# An antibody Fv against a plant TFIIB cyclin-like domain

The starting design was an antibody Fv set against two loops and the neighboring helices of a transcription factor TFIIB cyclin-like domain-containing protein from Mesangiospermae. All structures and effects described here came from structure prediction and may not reflect real binding. Numbering is sequential along each chain.

Target: MFVWNKSITPCRRSTISVAAAVIYIISQLSDERKLLKDISLATGVAEGTIRNSYKYLYPYVSRLIPSWYAKEEDLKNLSSP

Starting design: VH: EVQLVQSGAEVKKPGASVKVSCKASGYSPGSPYIHWVRQAPGQGLEWMGRINLKSGATNYAQKFQGRVTMTRDTSISTAYMELSRLRSDDTAVYYCARKSLLYWGQGTLVTVSS VL: QSVLTQPPSVSEAPRQRVTISCSGSSSNIERNYVHWYQQLPGKAPKLLIYYNDNRSAGVSDRFSGSKSGTSASLAISGLQSEDEADYYCAALDSSTKRAVFGGGTKLTVL

Predicted starting complex, target first:
Amino acid sequence: MFVWNKSITPCRRSTISVAAAVIYIISQLSDERKLLKDISLATGVAEGTIRNSYKYLYPYVSRLIPSWYAKEEDLKNLSSP
Amino acid sequence: EVQLVQSGAEVKKPGASVKVSCKASGYSPGSPYIHWVRQAPGQGLEWMGRINLKSGATNYAQKFQGRVTMTRDTSISTAYMELSRLRSDDTAVYYCARKSLLYWGQGTLVTVSS
Amino acid sequence: QSVLTQPPSVSEAPRQRVTISCSGSSSNIERNYVHWYQQLPGKAPKLLIYYNDNRSAGVSDRFSGSKSGTSASLAISGLQSEDEADYYCAALDSSTKRAVFGGGTKLTVL
Repeated sequence: MFVWNKSITPCRRSTISVAAAVIYIISQLSDERKLLKDISLATGVAEGTIRNSYKYLYPYVSRLIPSWYAKEEDLKNLSSP
Repeated sequence: EVQLVQSGAEVKKPGASVKVSCKASGYSPGSPYIHWVRQAPGQGLEWMGRINLKSGATNYAQKFQGRVTMTRDTSISTAYMELSRLRSDDTAVYYCARKSLLYWGQGTLVTVSS
Repeated sequence: QSVLTQPPSVSEAPRQRVTISCSGSSSNIERNYVHWYQQLPGKAPKLLIYYNDNRSAGVSDRFSGSKSGTSASLAISGLQSEDEADYYCAALDSSTKRAVFGGGTKLTVL
């Protein structure tokens, strides 16, 4: 189960934009990382908007991603925002 | 810390089987696949197959279908690759890898000679 | 009979720049990330570039990766004798659900 925490997002960001960025994070931590383009097509959220939401979520990834899904060393392989 | 530690080198005769182990310390449930890749002396990298460490599901390269068996033991986070009916051209270093080939084990030399 | 096509060898003078190409298809390079490995003589392959253009820890900024369409490239600038190695590209293939490799490129620094 993946945790969504609205308290860490800017007040002007849409819920779907944050969700798309969480999907991008989860995808990077999986066996088959998806291209940002594919996530954009699937969610209807523009790539730039996903990148912006990712930038804001990046400092909080250790709190967003449960330890049962990915370990701290796995988080080092996330793309820099 | 993510590490893949493989069993030691083996010397086998033609017709025998070999079973190589790969322990995945720091296993992440979201990334359960272990790939097996080999490299014969002077040759390139050759994908043999993969196993889902959690479910046990496998996918083998056609060249090895019928000779390779990949298994796992979830209690110790270990994958196994067994190659049967060995021939001299199976002499190679065998690697396990995970996370779309980002992390590799140290390699296991299997020598097949009469 | 590698799935991804690399030139078998490339060579260039010290301090110059070389590129190594990796040609694939829509089901692998275009739709998936490309990784590059360096293999020094007698050693195991070492991850050099991952997810198209990210350098592994400790890898010099002389190494860079790029991708366009169904092709990927590894560029090495300021060539040094220590760069002599075999270089492999790799990607997942969505249609076959397997990992695919290039045949490797031997780099010689003349």

On the target's first loop, VH Ser31, Tyr33 and Ser100 hydrogen-bonded to Asp31, and VH Arg50 formed a salt bridge with Glu32. VL Tyr33 lay along target Arg33, Lys34 and Leu35. At the second loop, VH Pro29 and Gly30 met target Trp68 and Tyr69, while VH Ser28 and Tyr103 reached the helix beyond, at Asp74 and Asn77.

## Around VL CDR2 and VH CDR1

The first mutant had glutamine in place of VL Tyr50 and leucine in place of VL Tyr51, which reduced predicted binding. Tyr50 had grazed target Asn77, and Tyr51 had rested against target Arg33. An aromatic face suits arginine's flat guanidinium group, but the mutant could not be placed reliably, so its own contacts were unknown.

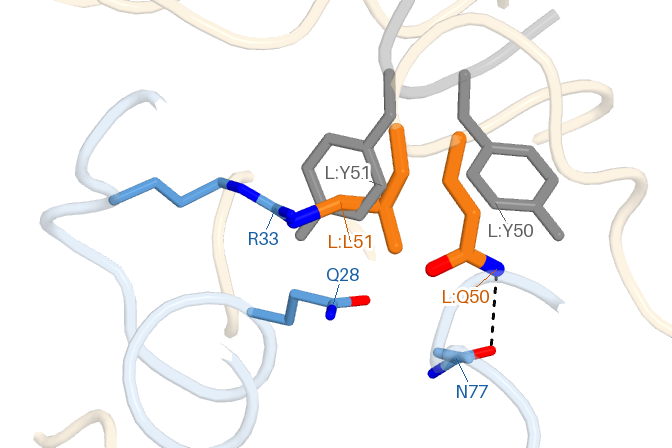
Glutamine and leucine in place of VL Tyr50 and Tyr51, near target Arg33 and Asn77, with old side chains gray, new ones orange and target residues blue. In every panel, a dashed line is a polar contact in that particular model; the text goes by what most predictions agree on, which may be fewer bonds.

For aspartate in place of VH Ser31 with phenylalanine in place of VH Tyr33, the computed verdict was unfavorable. Both original residues had bonded to target Asp31. No dependable pose emerged, though an acid beside that carboxylate may have been repelled.

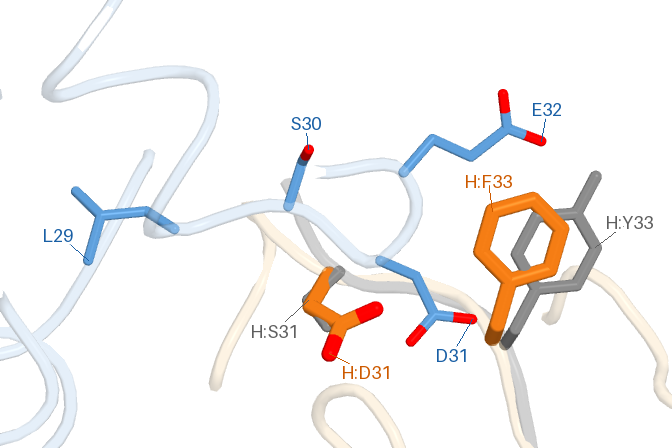
Aspartate and phenylalanine in place of VH Ser31 and Tyr33, beside target Asp31 and Glu32.

With glycine in place of VH Pro32 and methionine in place of VL Tyr51, affinity was expected to fall. The proline had only brushed target Asp31 but may have stiffened its loop, while methionine offered no ring to target Arg33. The pose was too uncertain to test either idea.

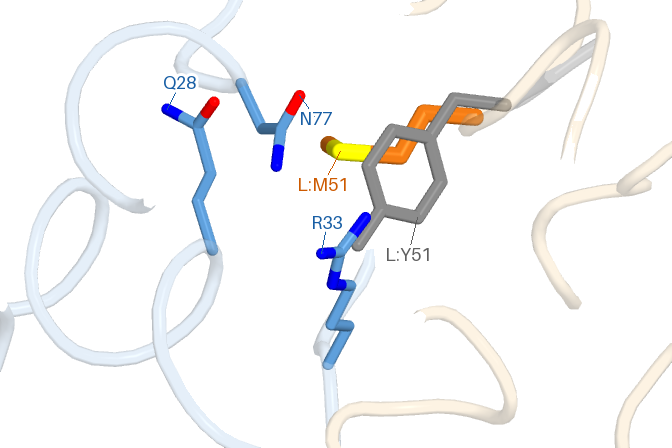
Methionine in place of VL Tyr51, near target Gln28, Arg33 and Asn77.

Benchmarked against the running best, still the starting design, a mutant with phenylalanine in place of VH Gly30 and histidine in place of VH Tyr33 ranked about equally for predicted binding. Phe30 traded a backbone hydrogen bond with target Tyr69 for packing against Trp68 and Tyr69. His33 added a hydrogen bond to target Asp31, and VH Tyr103 replaced Ser28 as the partner of target Asp74. Gains and losses apparently balanced, and neither mutation was kept.

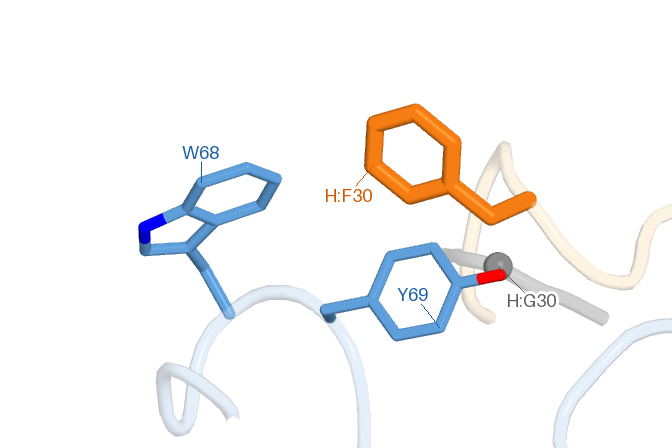
Phenylalanine in place of VH Gly30, beside target Trp68 and Tyr69.

Glutamine in place of VH Gly30, together with phenylalanine in place of VH Tyr33, lowered modelled binding. The original residues had made backbone bonds to target Tyr69 and Asp31. Such bonds can survive a change of side chain, and with no reliable pose the decline went unexplained.

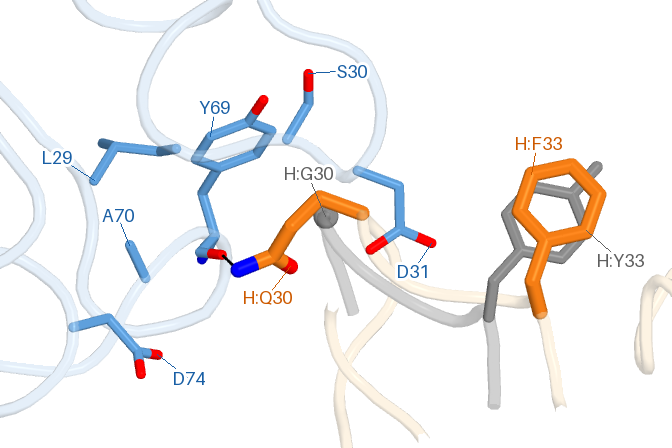
Glutamine and phenylalanine in place of VH Gly30 and Tyr33, near target Asp31 and Tyr69.

The prediction for asparagine in place of VH Ser31 and phenylalanine in place of VL Tyr51 was unfavorable. Asparagine could in principle still bond to target Asp31, and phenylalanine could still cover target Arg33, yet the mutant found no convincing placement. Even conservative changes were not tolerated in this pairing.

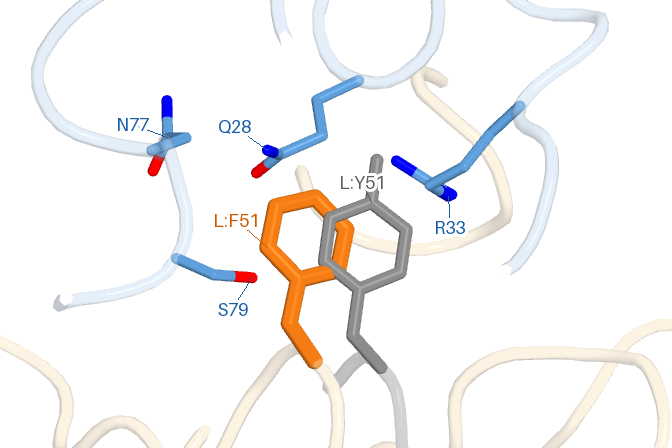
Phenylalanine in place of VL Tyr51, near target Arg33, Asn77 and Ser79.

Given valine in place of VH Gly30 and arginine in place of VH Tyr33, affinity was expected to hold roughly steady. Val30 packed against target Tyr69 instead of bonding to its backbone. Arg33 retained the backbone bond to target Asp31 and added salt bridges to Asp31 and Glu32, but VH Ser31 lost its hydrogen bond. Matching the loop's charge brought no net gain, perhaps because exposed charges are already well solvated, and the pair was set aside.

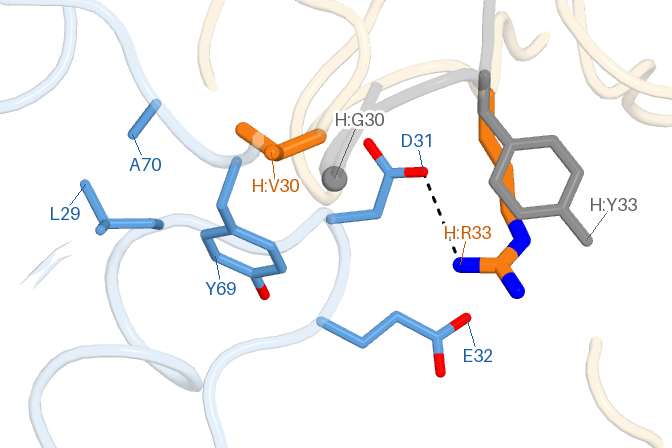
Valine and arginine in place of VH Gly30 and Tyr33, near target Asp31, Glu32 and Tyr69.

## VH CDR3 and the target's acidic loop

A mutant with tyrosine in place of VH Leu102 and histidine in place of VH Tyr103 ranked below the running best for computed binding. Leu102 had skimmed target Asn77, and Tyr103 had hydrogen-bonded to it. The shorter histidine may have fallen out of reach, although no trustworthy pose was available to show this.

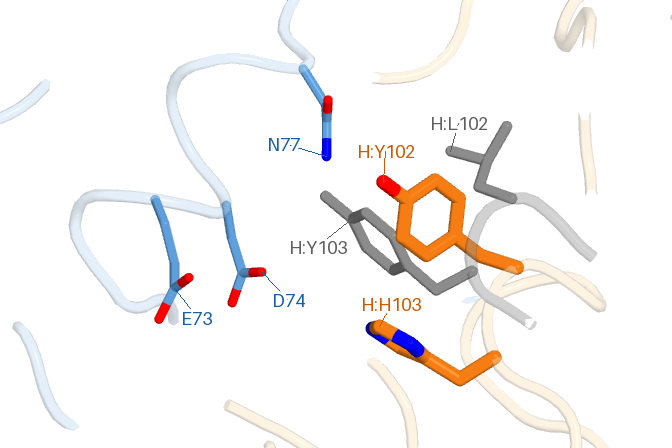
Tyrosine and histidine in place of VH Leu102 and Tyr103, near target Asp74 and Asn77.

Threonine in place of VH Ser31, combined with serine in place of VH Arg50, weakened predicted binding. Threonine preserved the kind of hydroxyl that had bonded to target Asp31, whereas serine could not reproduce the salt bridge to target Glu32. The placement was again uncertain, and neither mutation could be singled out.

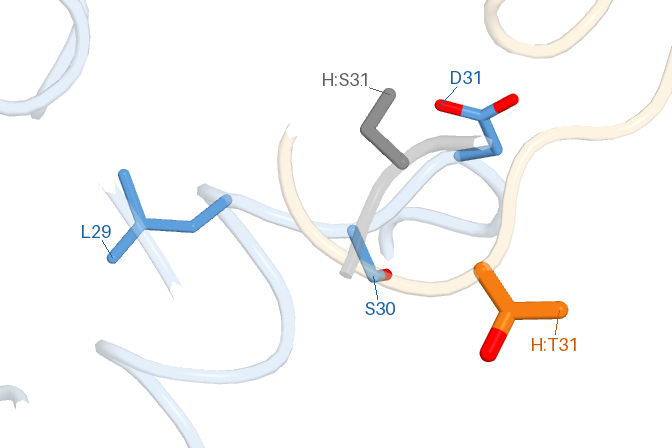
Threonine in place of VH Ser31, beside target Leu29, Ser30 and Asp31.

For tyrosine in place of VH Ser31 and valine in place of VH Tyr33, the modelled verdict was strongly favorable. Where serine had made one hydrogen bond, Tyr31 spread across target Leu29, Ser30 and Asp31 and bonded to the backbone of Gln28 and Ser30. Val33 preserved the packing and backbone bond at target Asp31, and VH Gly30 gained a backbone bond there too.

Broader coverage of the loop probably outweighed the loss of several polar contacts, including the salt bridge from VH Arg50 to target Glu32. This mutant became the running best.

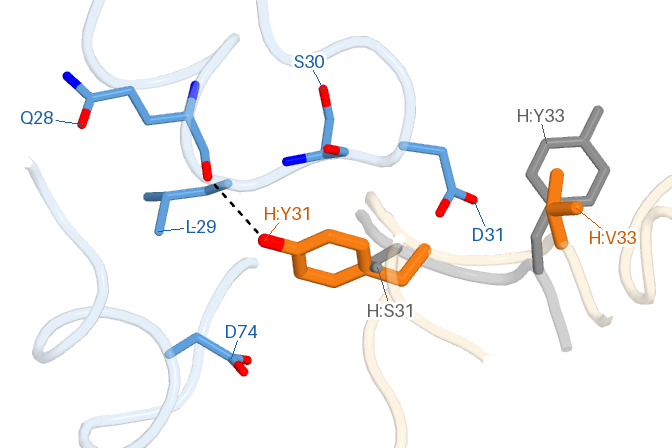
Tyrosine and valine in place of VH Ser31 and Tyr33, near target Gln28, Leu29, Ser30 and Asp31.

## The CDR1 loops and their neighbors

With arginine in place of VH Tyr27 and leucine in place of VL Tyr33, affinity was expected to drop sharply. Position 27 made only glancing contact either way. VL Leu33, however, held only target Arg33, giving up the packing against Lys34 and Leu35 and the bond to the Lys34 backbone. The pose shifted, and VH Tyr31 lost its bond to target Gln28. The salt bridge to target Glu32 returned but evidently did not compensate.

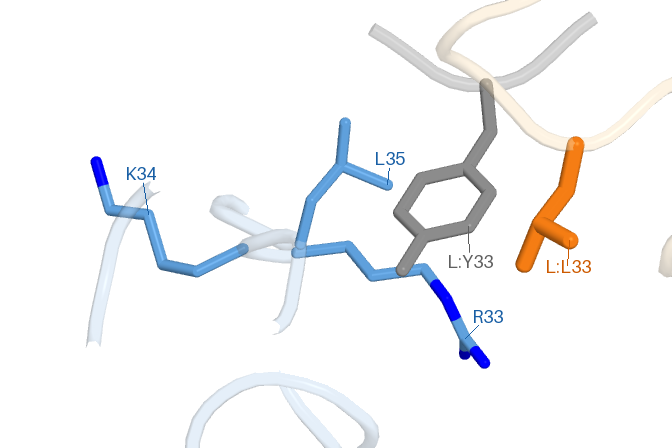
Leucine in place of VL Tyr33, beside target Arg33, Lys34 and Leu35.

Aspartate in place of VH Gly26 with tyrosine in place of VH Ser100 ranked above the running best for predicted binding. Glycine had made no lasting contact, whereas Asp26 formed a salt bridge with target Lys71, despite lying near the like charges of Glu73 and Asp74. Ser100 had by now only grazed the loop, but Tyr100 packed against target Asp31 and Arg33 and made a backbone bond to Asp31. Either mutation could have supplied the gain, and both were carried forward.

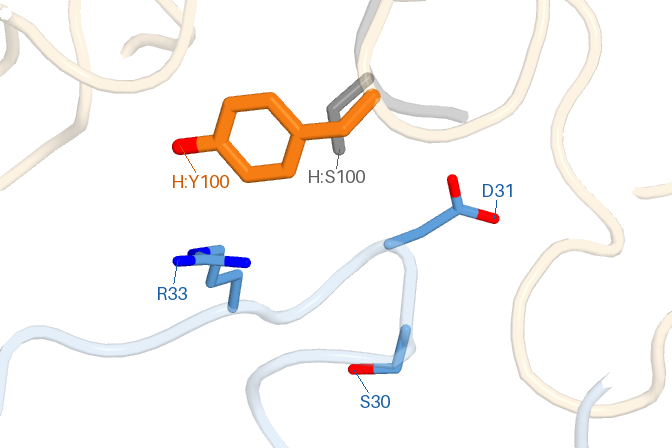
Tyrosine in place of VH Ser100, beside target Ser30, Asp31 and Arg33.

Leucine in place of VL Arg31, along with asparagine in place of VL Tyr50, greatly reduced computed binding. Arg31 had lightly touched target Leu35 and Asp38, and leucine reached only Leu35. Asn50 lost the tyrosine's light contact with target Lys76 and Asn77. Elsewhere, VH Tyr31 lost its bond to target Gln28, and VH Lys99 its packing against target Asp74. The direct losses looked too small to explain the result, suggesting a role in positioning the Fv.

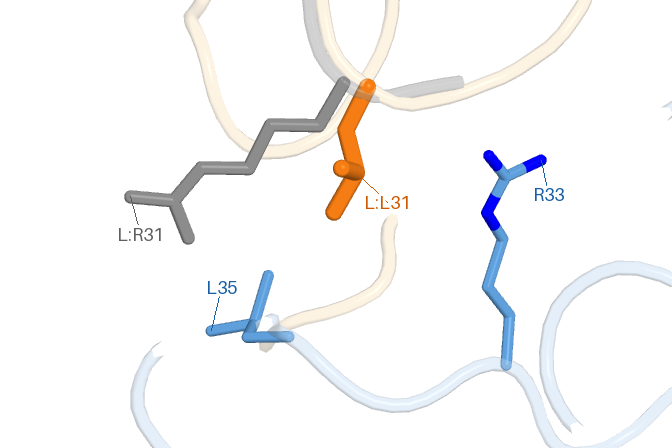
Leucine in place of VL Arg31, near target Arg33 and Leu35, with the old binder laid onto the new pose.

The predicted verdict on leucine in place of VH Gly30 and histidine in place of VH Tyr31 was strongly unfavorable. Gly30 had bonded backbone to backbone with target Asp31, next to the tyrosine's broad contact with the loop. No credible pose remained. Leucine may have crowded that approach, or histidine may have been too small to replace tyrosine.

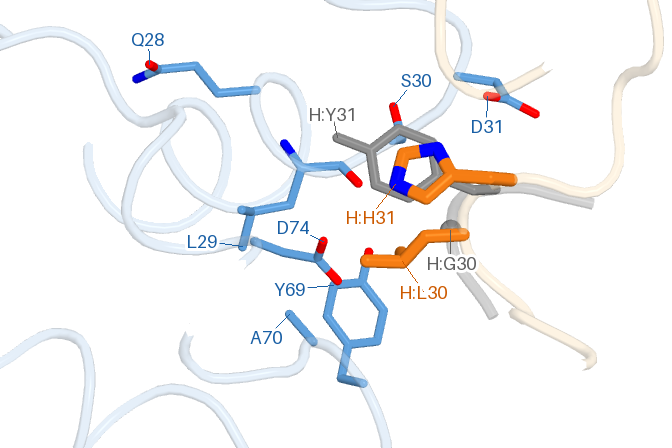
Leucine and histidine in place of VH Gly30 and Tyr31, near target Leu29, Ser30, Asp31 and Tyr69.

With tryptophan in place of VH Tyr31 and lysine in place of VL Asn32, affinity was expected to rise. Trp31 gave up the bond to target Gln28 but kept the one to the Ser30 backbone, and extended its packing from Leu29, Ser30 and Asp31 to Asp74. VL Lys32 merely brushed target Glu32, and VH Tyr100 lost its backbone bond. The larger ring, spanning loop and helix, seemed the likelier contributor, though it was not tested alone. Both mutations joined the running best.

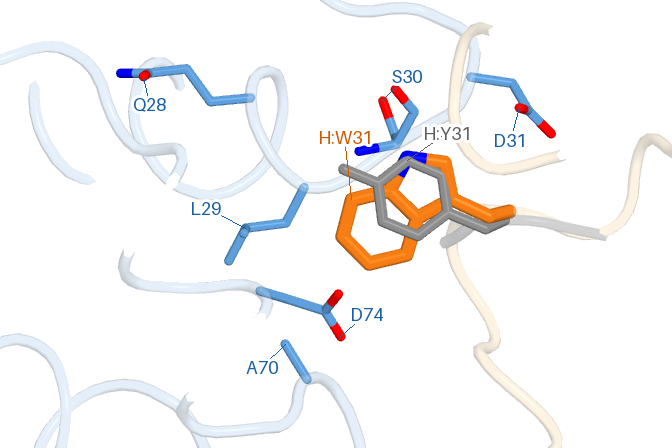
Tryptophan in place of VH Tyr31, among target Leu29, Ser30, Asp31 and Asp74.

Against that running best, serine in place of VH Trp31 with arginine in place of VL Ser95 ranked far lower for modelled binding. VL position 95 made no steady contact in either form. Ser31 still touched target Ser30 and Asp31 but lost Leu29, Asp74 and the bond to the Ser30 backbone, while VH Gly30 switched its bond from target Asp31 to Tyr69. A new salt bridge from VL Lys32 to target Glu32 did not rescue the mutant, which pointed to the missing ring as the probable cause.

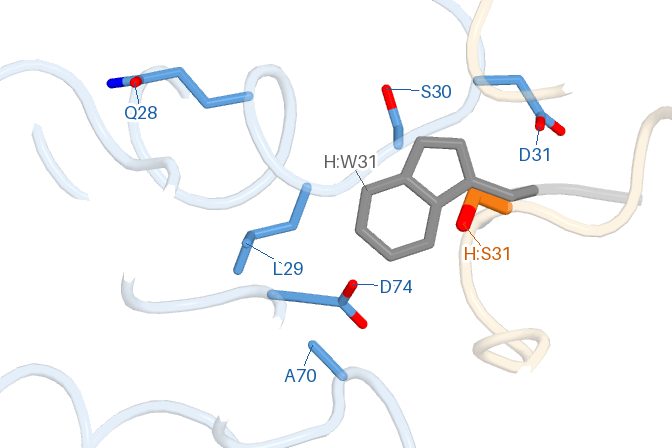
Serine in place of VH Trp31, near target Leu29, Ser30, Asp31 and Asp74.

## The whole interface

The best design overall carried VH Asp26, Trp31, Val33 and Tyr100 and VL Lys32. Its interface was modelled with confidence, and its predicted binding was far better than that of the start.

Final design: VH: EVQLVQSGAEVKKPGASVKVSCKASDYSPGWPVIHWVRQAPGQGLEWMGRINLKSGATNYAQKFQGRVTMTRDTSISTAYMELSRLRSDDTAVYYCARKYLLYWGQGTLVTVSS VL: QSVLTQPPSVSEAPRQRVTISCSGSSSNIERKYVHWYQQLPGKAPKLLIYYNDNRSAGVSDRFSGSKSGTSASLAISGLQSEDEADYYCAALDSSTKRAVFGGGTKLTVL

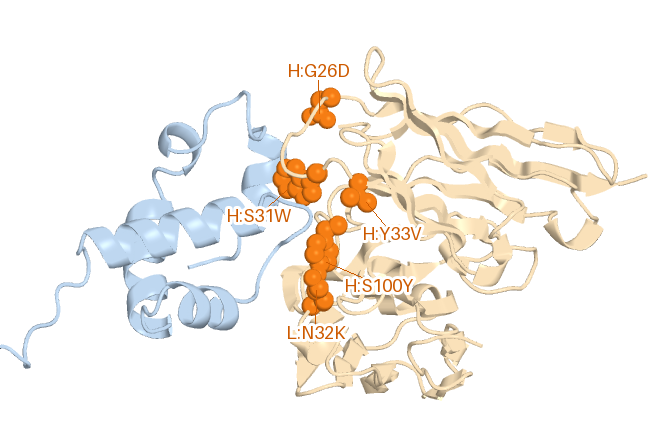
The final complex, with the target pale blue, the binder pale orange and side chains that differ from the start as orange spheres.

The predictions favored close coverage of the target loop from Leu29 to Leu35. At its center, they preferred a large aromatic at VH 31 able to hydrogen-bond to the target backbone, flanked by Gly30 and Val33, which bonded to target Asp31 through their own backbones. Tyrosines at VH 100, VL 33 and VL 51 covered target Arg33, with VL Tyr33 continuing to Lys34 and Leu35. Along the other edge, VH Pro29 packed against target Trp68 and Tyr69, VH Asp26 and Lys99 supplied opposite charges to target Lys71 and Asp74, and VH Tyr103 and VL Tyr50 bonded to target Asn77.

Because mutations came in pairs, individual preferences remained inferences. The predictions argued against smaller residues at VH 31, phenylalanine at VH 33, and replacing VL Arg31, VH Tyr103 or the interface tyrosines of VL. No mutant with a side chain at VH 30 improved, and salt bridges to target Glu32 appeared dispensable. Above all, the predictions favored broad aromatic packing secured by backbone hydrogen bonds.